Substitutions in a minibinder against a bacterial HEPN domain-containing protein

A tyrosine flanked in sequence by two nearby lysines was the most distinctive residue of the site on the target, a bacterial HEPN domain-containing protein. The binder was a helical minibinder of 68 residues. None of the designs was made or assayed, and all structures and binding effects were computed.

Target sequence: MTNNAIIIGSLSMDLKRVALGYHRGSENMARRFAQEAIKRKEEIKISEVKPYLKKFIKSLPKMLSQEDKQKLAEDALTYSVIFQNYTTTQFPQD

Starting binder sequence: MDEEIIRAFERFARRFSVDYAELLRDPEAFGSIWAAARLRFGGLFESISREEFKELVRLAYRRAVEAN

In silico complex, binder last:
Amino acid sequence: MTNNAIIIGSLSMDLKRVALGYHRGSENMARRFAQEAIKRKEEIKISEVKPYLKKFIKSLPKMLSQEDKQKLAEDALTYSVIFQNYTTTQFPQD
Amino acid sequence: MDEEIIRAFERFARRFSVDYAELLRDPEAFGSIWAAARLRFGGLFESISREEFKELVRLAYRRAVEAN
């Protein structure tokens, strides 16, 4: 059974790489990680996720399909932080 | 609270469909959005404490209610 913490953490990193890819002009890399992010999003057990995060998970494909790649990169980084904070809050280490 | 700061946060909240009441009810939602806002706005939000951000959310919520 897949662990949401692992999936959401990996999703956060995918989105960070989307942002980096577009900032560096590595659009093929950015698109590849965007595809990975959408795949990981579909593996999330949404019923087990807190309500405030559900809207970001559901809106992810629309955010990643934006035409303005600079705005896309900024949004991807914002989502990455939100997902990262979710994993550190819900699944603390130690 | 500087009007520029409140308008920047309101724009952020609209872009990401932030639910103000949810932020005030759920500390984890609050912390996540606070972290994201600090990253996105940097120096504009750098001197804003967690408590000041909470007042910012309360103010934005009140303004949204009054706009109806």

In the starting model, that tyrosine, target Y52, lay against binder E22 and A29, while target K50 and K55 paired with acidic binder side chains. Binder F12, F16, I33, A36 and L39 covered a largely nonpolar surface that included target F56, L77, T78, Y79, V81 and I82. Binder R15 and R40 both paired with target D75. Each substitution was made in the best design so far and compared with it.

(1) Under R40E, the interface with the target was predicted to become weaker. Binder R40, in helix 3, had formed a salt bridge with target D75 and a hydrogen bond with target T78. The variant could not be placed reliably on the target, plausibly because glutamate put a negative charge beside an aspartate.

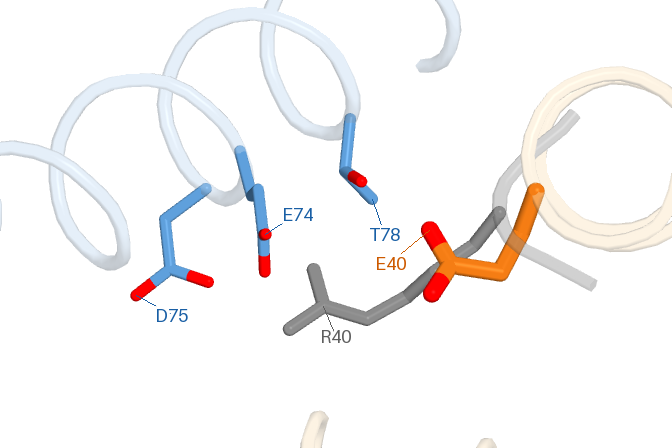
R40E with target E74, D75 and T78, showing the old side chain in gray, the new one in orange and target residues in blue. Throughout, dashed lines are the polar contacts of just the one model drawn; the discussion ignores those that don't recur across predictions.

(2) Introduced into the binder, G31D left the predicted affinity about the same. The glycine in helix 3 had made no consistent contact, and the aspartate only grazed target N85, against which binder S32 now also rested. Position 31 seemed to have room for a side chain but little for it to engage, and the substitution was not kept.

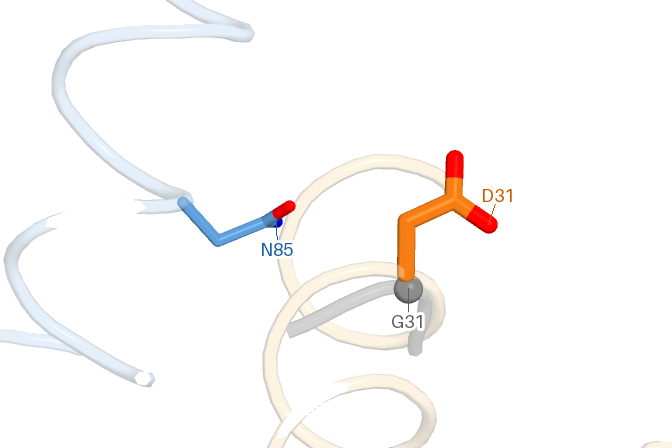
G31D beside target N85.

(3) Modelled binding to the target was impaired under E22W. Binder E22, in helix 2, had lain against target Y52, hydrogen-bonded to its backbone and formed a salt bridge with target K55. No dependable binding mode emerged with tryptophan, whose bulky, neutral ring presumably could not reproduce the polar interactions of a carboxylate.

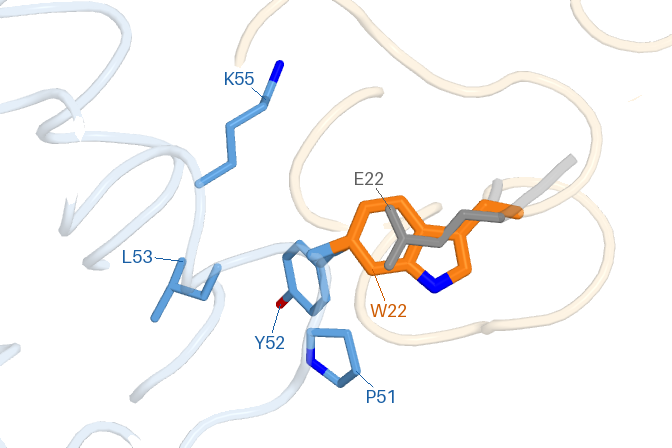
E22W with target P51, Y52, L53 and K55.

(4) The D19I mutant was expected to bind far less avidly than the best design so far. Binder D19, in the loop between helices 1 and 2, had only brushed target K55, and the placement of the mutant was uncertain. So slight a contact did not explain so large a loss.

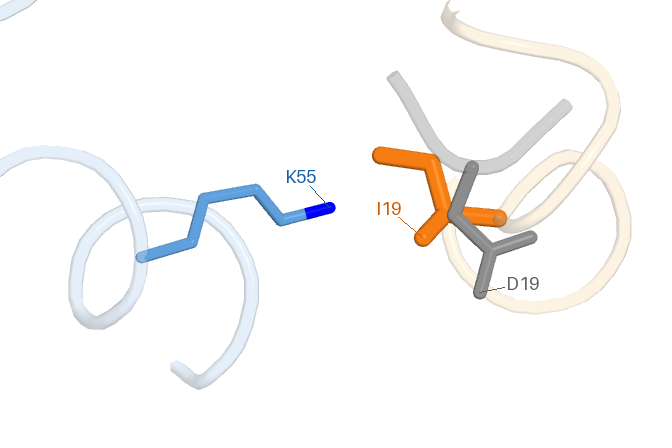
D19I near target K55, with the variant laid onto the earlier design's pose.

(5) The next substitution was R15W, which was predicted to hurt binding. From helix 1, binder R15 had made a hydrogen bond to target Q66 and a salt bridge with target D75. The tryptophan variant had no well-defined position on the target, suggesting that this polar patch suited a flexible, positive side chain better than a rigid aromatic one.

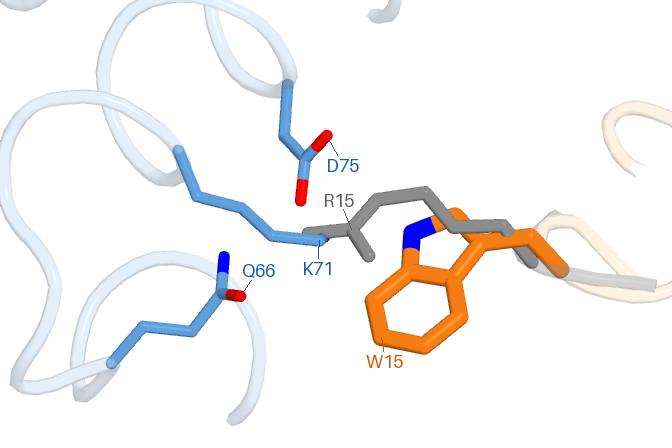
R15W with target Q66, K71 and D75.

(6) Under S32W, the computed interface became much weaker. Binder S32, in helix 3, had sat in light contact with target Y52, I82, N85 and Y86. A position so closely surrounded probably lacked room for an indole ring, and no reliable complex was obtained.

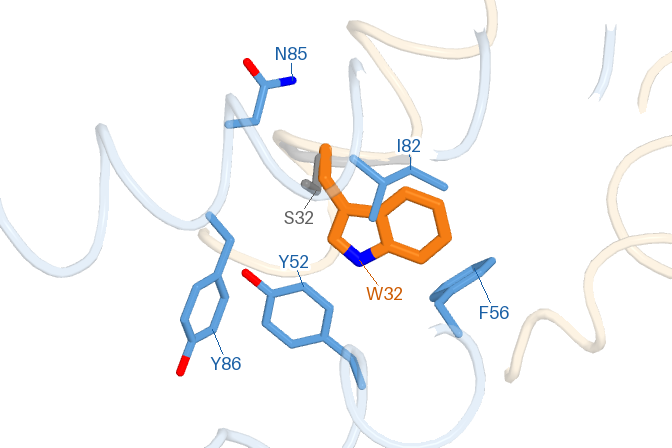
S32W among target Y52, F56, I82, N85 and Y86.

(7) Once in the binder, D26W compromised the predicted affinity. Binder D26, in the loop before helix 3, had formed a salt bridge with target K50. The contacts of the tryptophan could not be established, but removal of the charge facing that lysine was a likely cause.

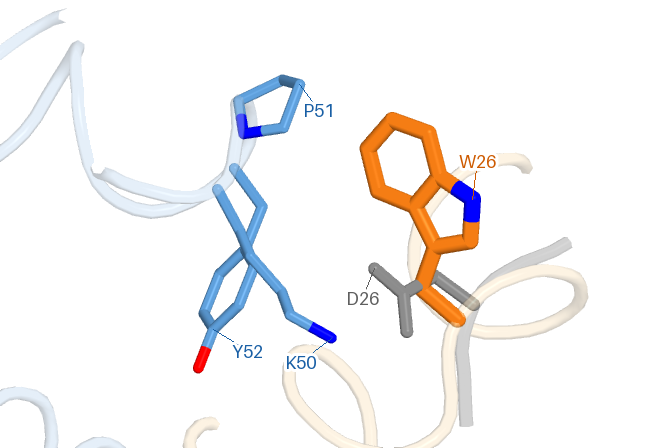
D26W with target K50, P51 and Y52.

(8) Binding under R40N was predicted to be impaired. The variant found no clear binding mode, and asparagine, being short and neutral, was unlikely to replace the arginine's links to target D75 and T78. Together with R40E, this suggested that losing the arginine was costly even without added charge repulsion.

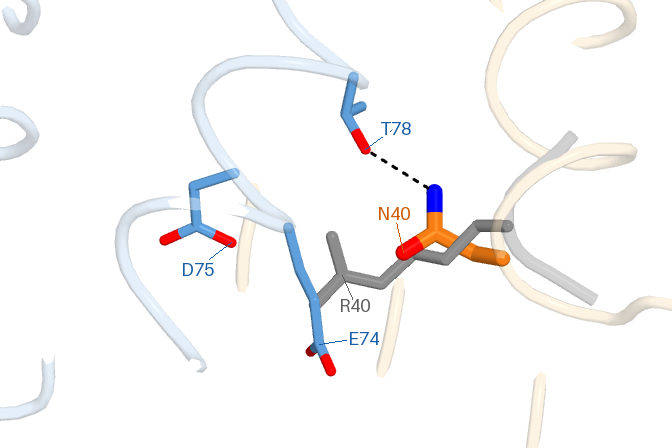
R40N with target E74, D75 and T78.

(9) The D19W mutant was expected to bind much less avidly than the best design so far. The aspartate's marginal contact with target K55 gave way to an uncertain complex, again leaving the loss unexplained by contacts. Aspartate often stabilizes turns and helix starts, so both hydrophobic replacements may have disturbed the binder's own shape.

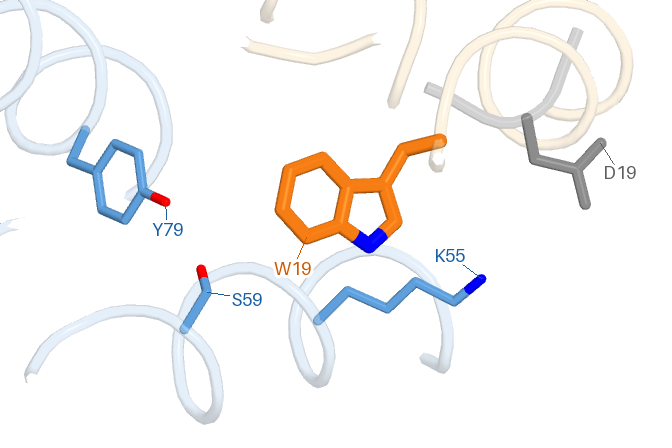
D19W with target K55, S59 and Y79.

(10) This design carried F16A, which hurt modelled binding severely. Binder F16, in helix 1, had nestled against target F56, D75, T78 and Y79. Cutting the ring back to a methyl group probably left that partly aromatic hollow unfilled, and the variant could not be positioned with any certainty.

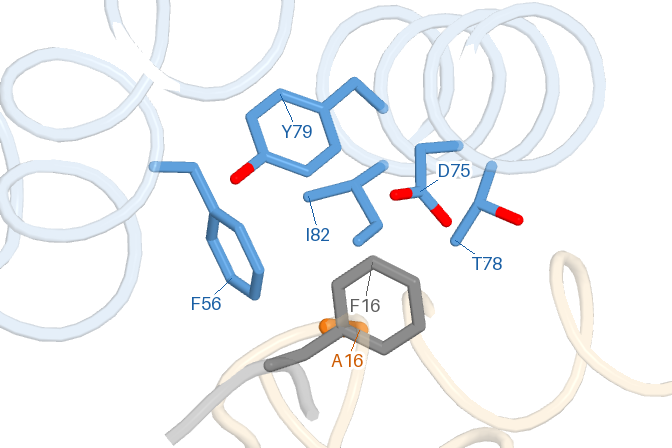
F16A with target F56, D75, T78, Y79 and I82.

(11) Under S17Q, the predicted interface became neither clearly stronger nor weaker. Binder S17, in the loop after helix 1, had hydrogen-bonded through its backbone to target K55, which the glutamine only skimmed. Binder S32 gained packing and a backbone hydrogen bond with target N85, possibly offsetting the loss. Serine was retained.

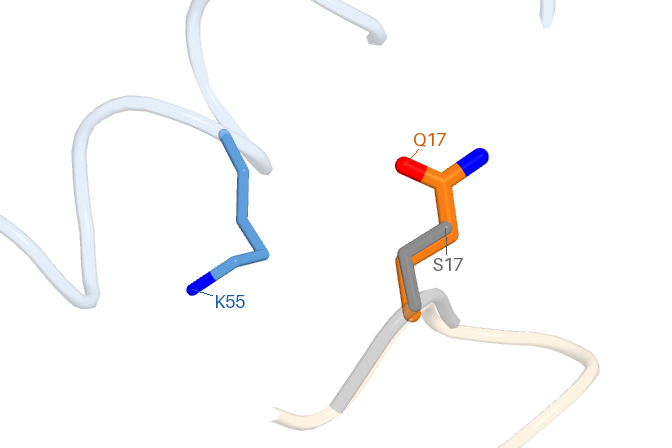
S17Q beside target K55.

(12) Introduced at the same position, S17E roughly conserved the computed affinity. The backbone hydrogen bond to target K55 again gave way to a faint contact, with no salt bridge despite the opposite charges, while binder R15 gained packing against target K71. Position 17 appeared tolerant of polar side chains, and the starting binder remained the best design so far.

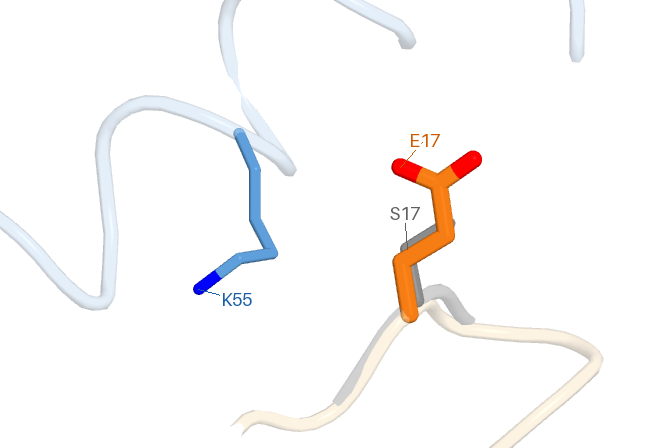
S17E beside target K55.

(13) Predicted binding to the target was improved under L39N. In helix 3, the leucine had contacted target L77 and V81, whereas the asparagine kept only V81. Binder R40 gained a hydrogen bond to the backbone of target E74, and binder S17 lost its backbone bond to target K55. The smaller, polar residue may have let the neighbouring arginine settle more favorably. L39N was carried forward.

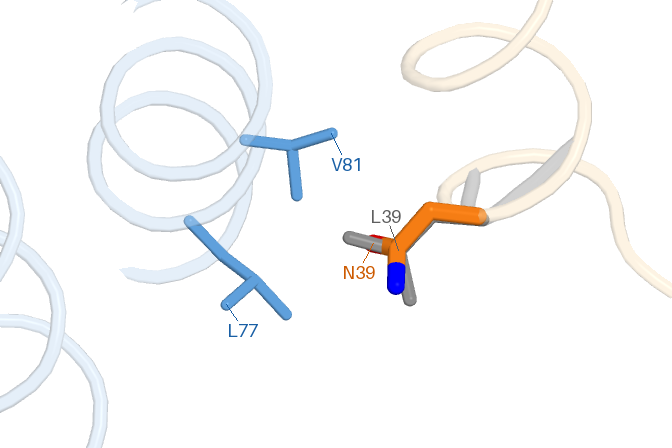
L39N with target L77 and V81.

(14) The F16N mutant was expected to bind far less avidly than the best design so far. Asparagine scarcely reached target F56, T78 and Y79, against which the ring had packed, and no longer met target D75. Binder R40 also lost its bonds to target E74, D75 and T78, although binder S17 regained its bond to target K55. As with alanine, a small residue apparently could not fill the hollow.

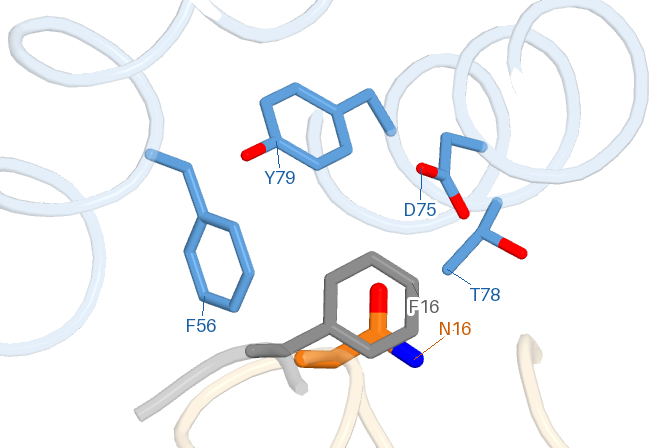
F16N with target F56, D75, T78 and Y79.

(15) Next came E28D, which was predicted to help binding greatly. In the best design so far, binder E28 in helix 3 had paired with target K50 and rested against target T89. Aspartate kept both contacts, added packing against target Y52 and formed a hydrogen bond to target Q90, as the glutamate had in the starting model. Shortening the chain by one methylene seemingly fitted the same charge more snugly. E28D was kept alongside L39N.

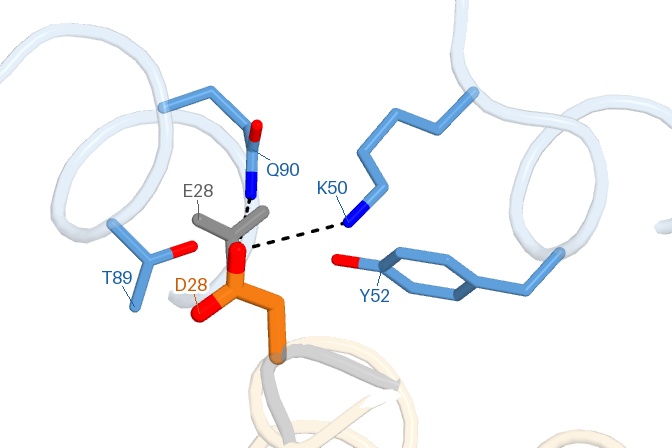
E28D with target K50, Y52, T89 and Q90.

(16) Under S32A, the modelled interface became stronger. By this stage, binder S32 lay against target Y52 and N85, with one hydrogen bond to the backbone of target I82 and another from its own backbone to N85. Alanine retained only the packing against N85, while binder R40 gained packing against target E74.

The contacts alone did not readily explain the gain. Alanine favors helices and has no hydroxyl to strip of water on binding, and unlike tryptophan it was probably small enough for this space. S32A was carried forward with L39N and E28D.

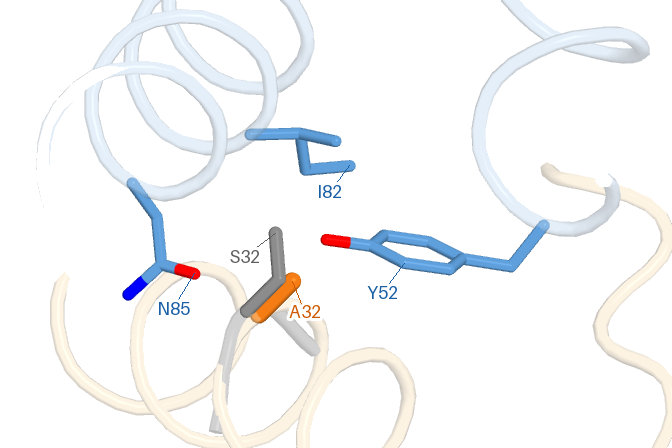
S32A with target Y52, I82 and N85.

(17) Introduced into this binder, F16H left the predicted affinity about the same. Histidine kept the packing against target F56, D75 and T78 but not Y79, and binder R40 lost its contacts with target E74 and its salt bridge with target D75. Set beside alanine and asparagine, the result suggested that a flat aromatic ring was the main requirement at position 16. Phenylalanine was retained.

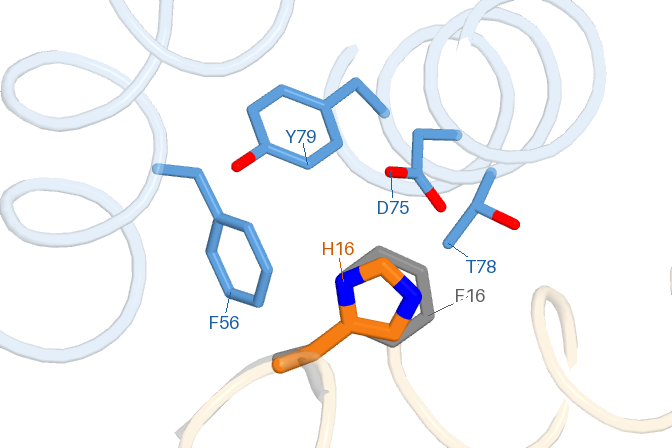
F16H with target F56, D75, T78 and Y79.

(18) Computed binding was severely impaired under D19L. The aspartate had still made only a glancing contact with target K55, and the leucine variant gave no trustworthy arrangement of the complex. The similar results for isoleucine, tryptophan and leucine were consistent with a structural role for binder D19, or with a benefit from its charge near the target's lysines, though the contacts established neither.

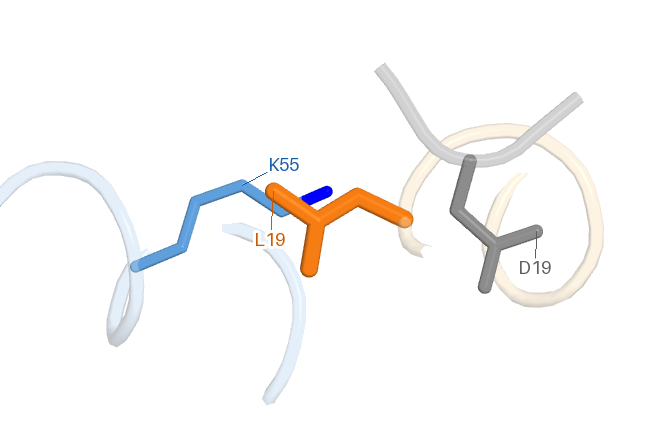
D19L near target K55, with the variant laid onto the earlier design's pose.

(19) The E3D mutant was expected to bind about as avidly as the best design so far. Neither residue at this position, early in helix 1, made a persistent contact with the target. The exchange that had mattered at binder position 28 thus had little effect away from the interface, and it was not kept.

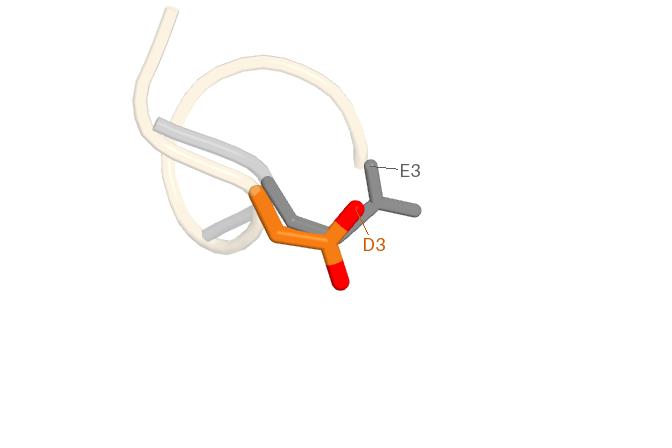
E3D, with no target residue close enough to be drawn.

The best design overall combined E28D, S32A and L39N. It was predicted to bind far better than the starting binder, and its interface was modelled with confidence.

Final binder sequence: MDEEIIRAFERFARRFSVDYAELLRDPDAFGAIWAAARNRFGGLFESISREEFKELVRLAYRRAVEAN

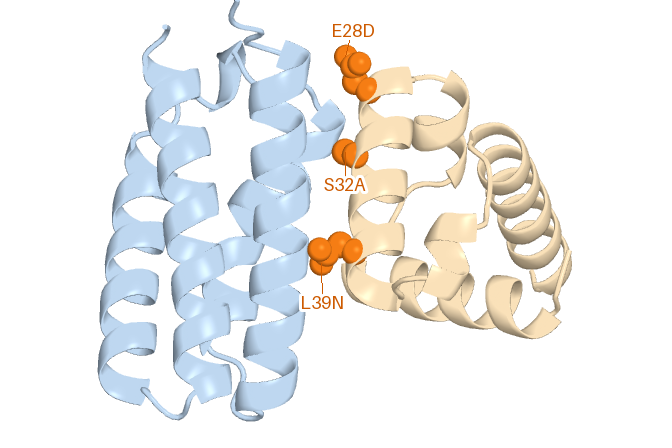
The whole final complex, with the target in pale blue, the binder in pale orange and the side chains changed by E28D, S32A and L39N as orange spheres.

Taken together, the predictions favored a binder that covered the target's nonpolar surface and matched the charges on either side of it. Binder position 16 called for an aromatic ring, phenylalanine or histidine, against target F56 and T78. Binder F12, A29, I33 and A36 supplied further packing, although they were never varied. On the acidic side, the predictions favored arginines at binder positions 15 and 40, both paired with target D75 and the latter also with target E74 in the final model. On the basic side, they favored carboxylates, with binder E22 facing target K55 and binder D26 and D28 facing target K50. Aspartate was much preferred to glutamate at position 28.

Elsewhere in helix 3, the predictions favored modest side chains, namely alanine at position 32 against target N85 and asparagine at position 39 against target V81. The substitutions tried at binder positions 3, 17 and 31 made little difference. The changes to avoid, by the same predictions, were a small nonaromatic residue at position 16, bulk at position 32, loss of the charged partners at positions 15, 22, 26 and 40, and hydrophobic replacement of binder D19, despite its slight contact with the target.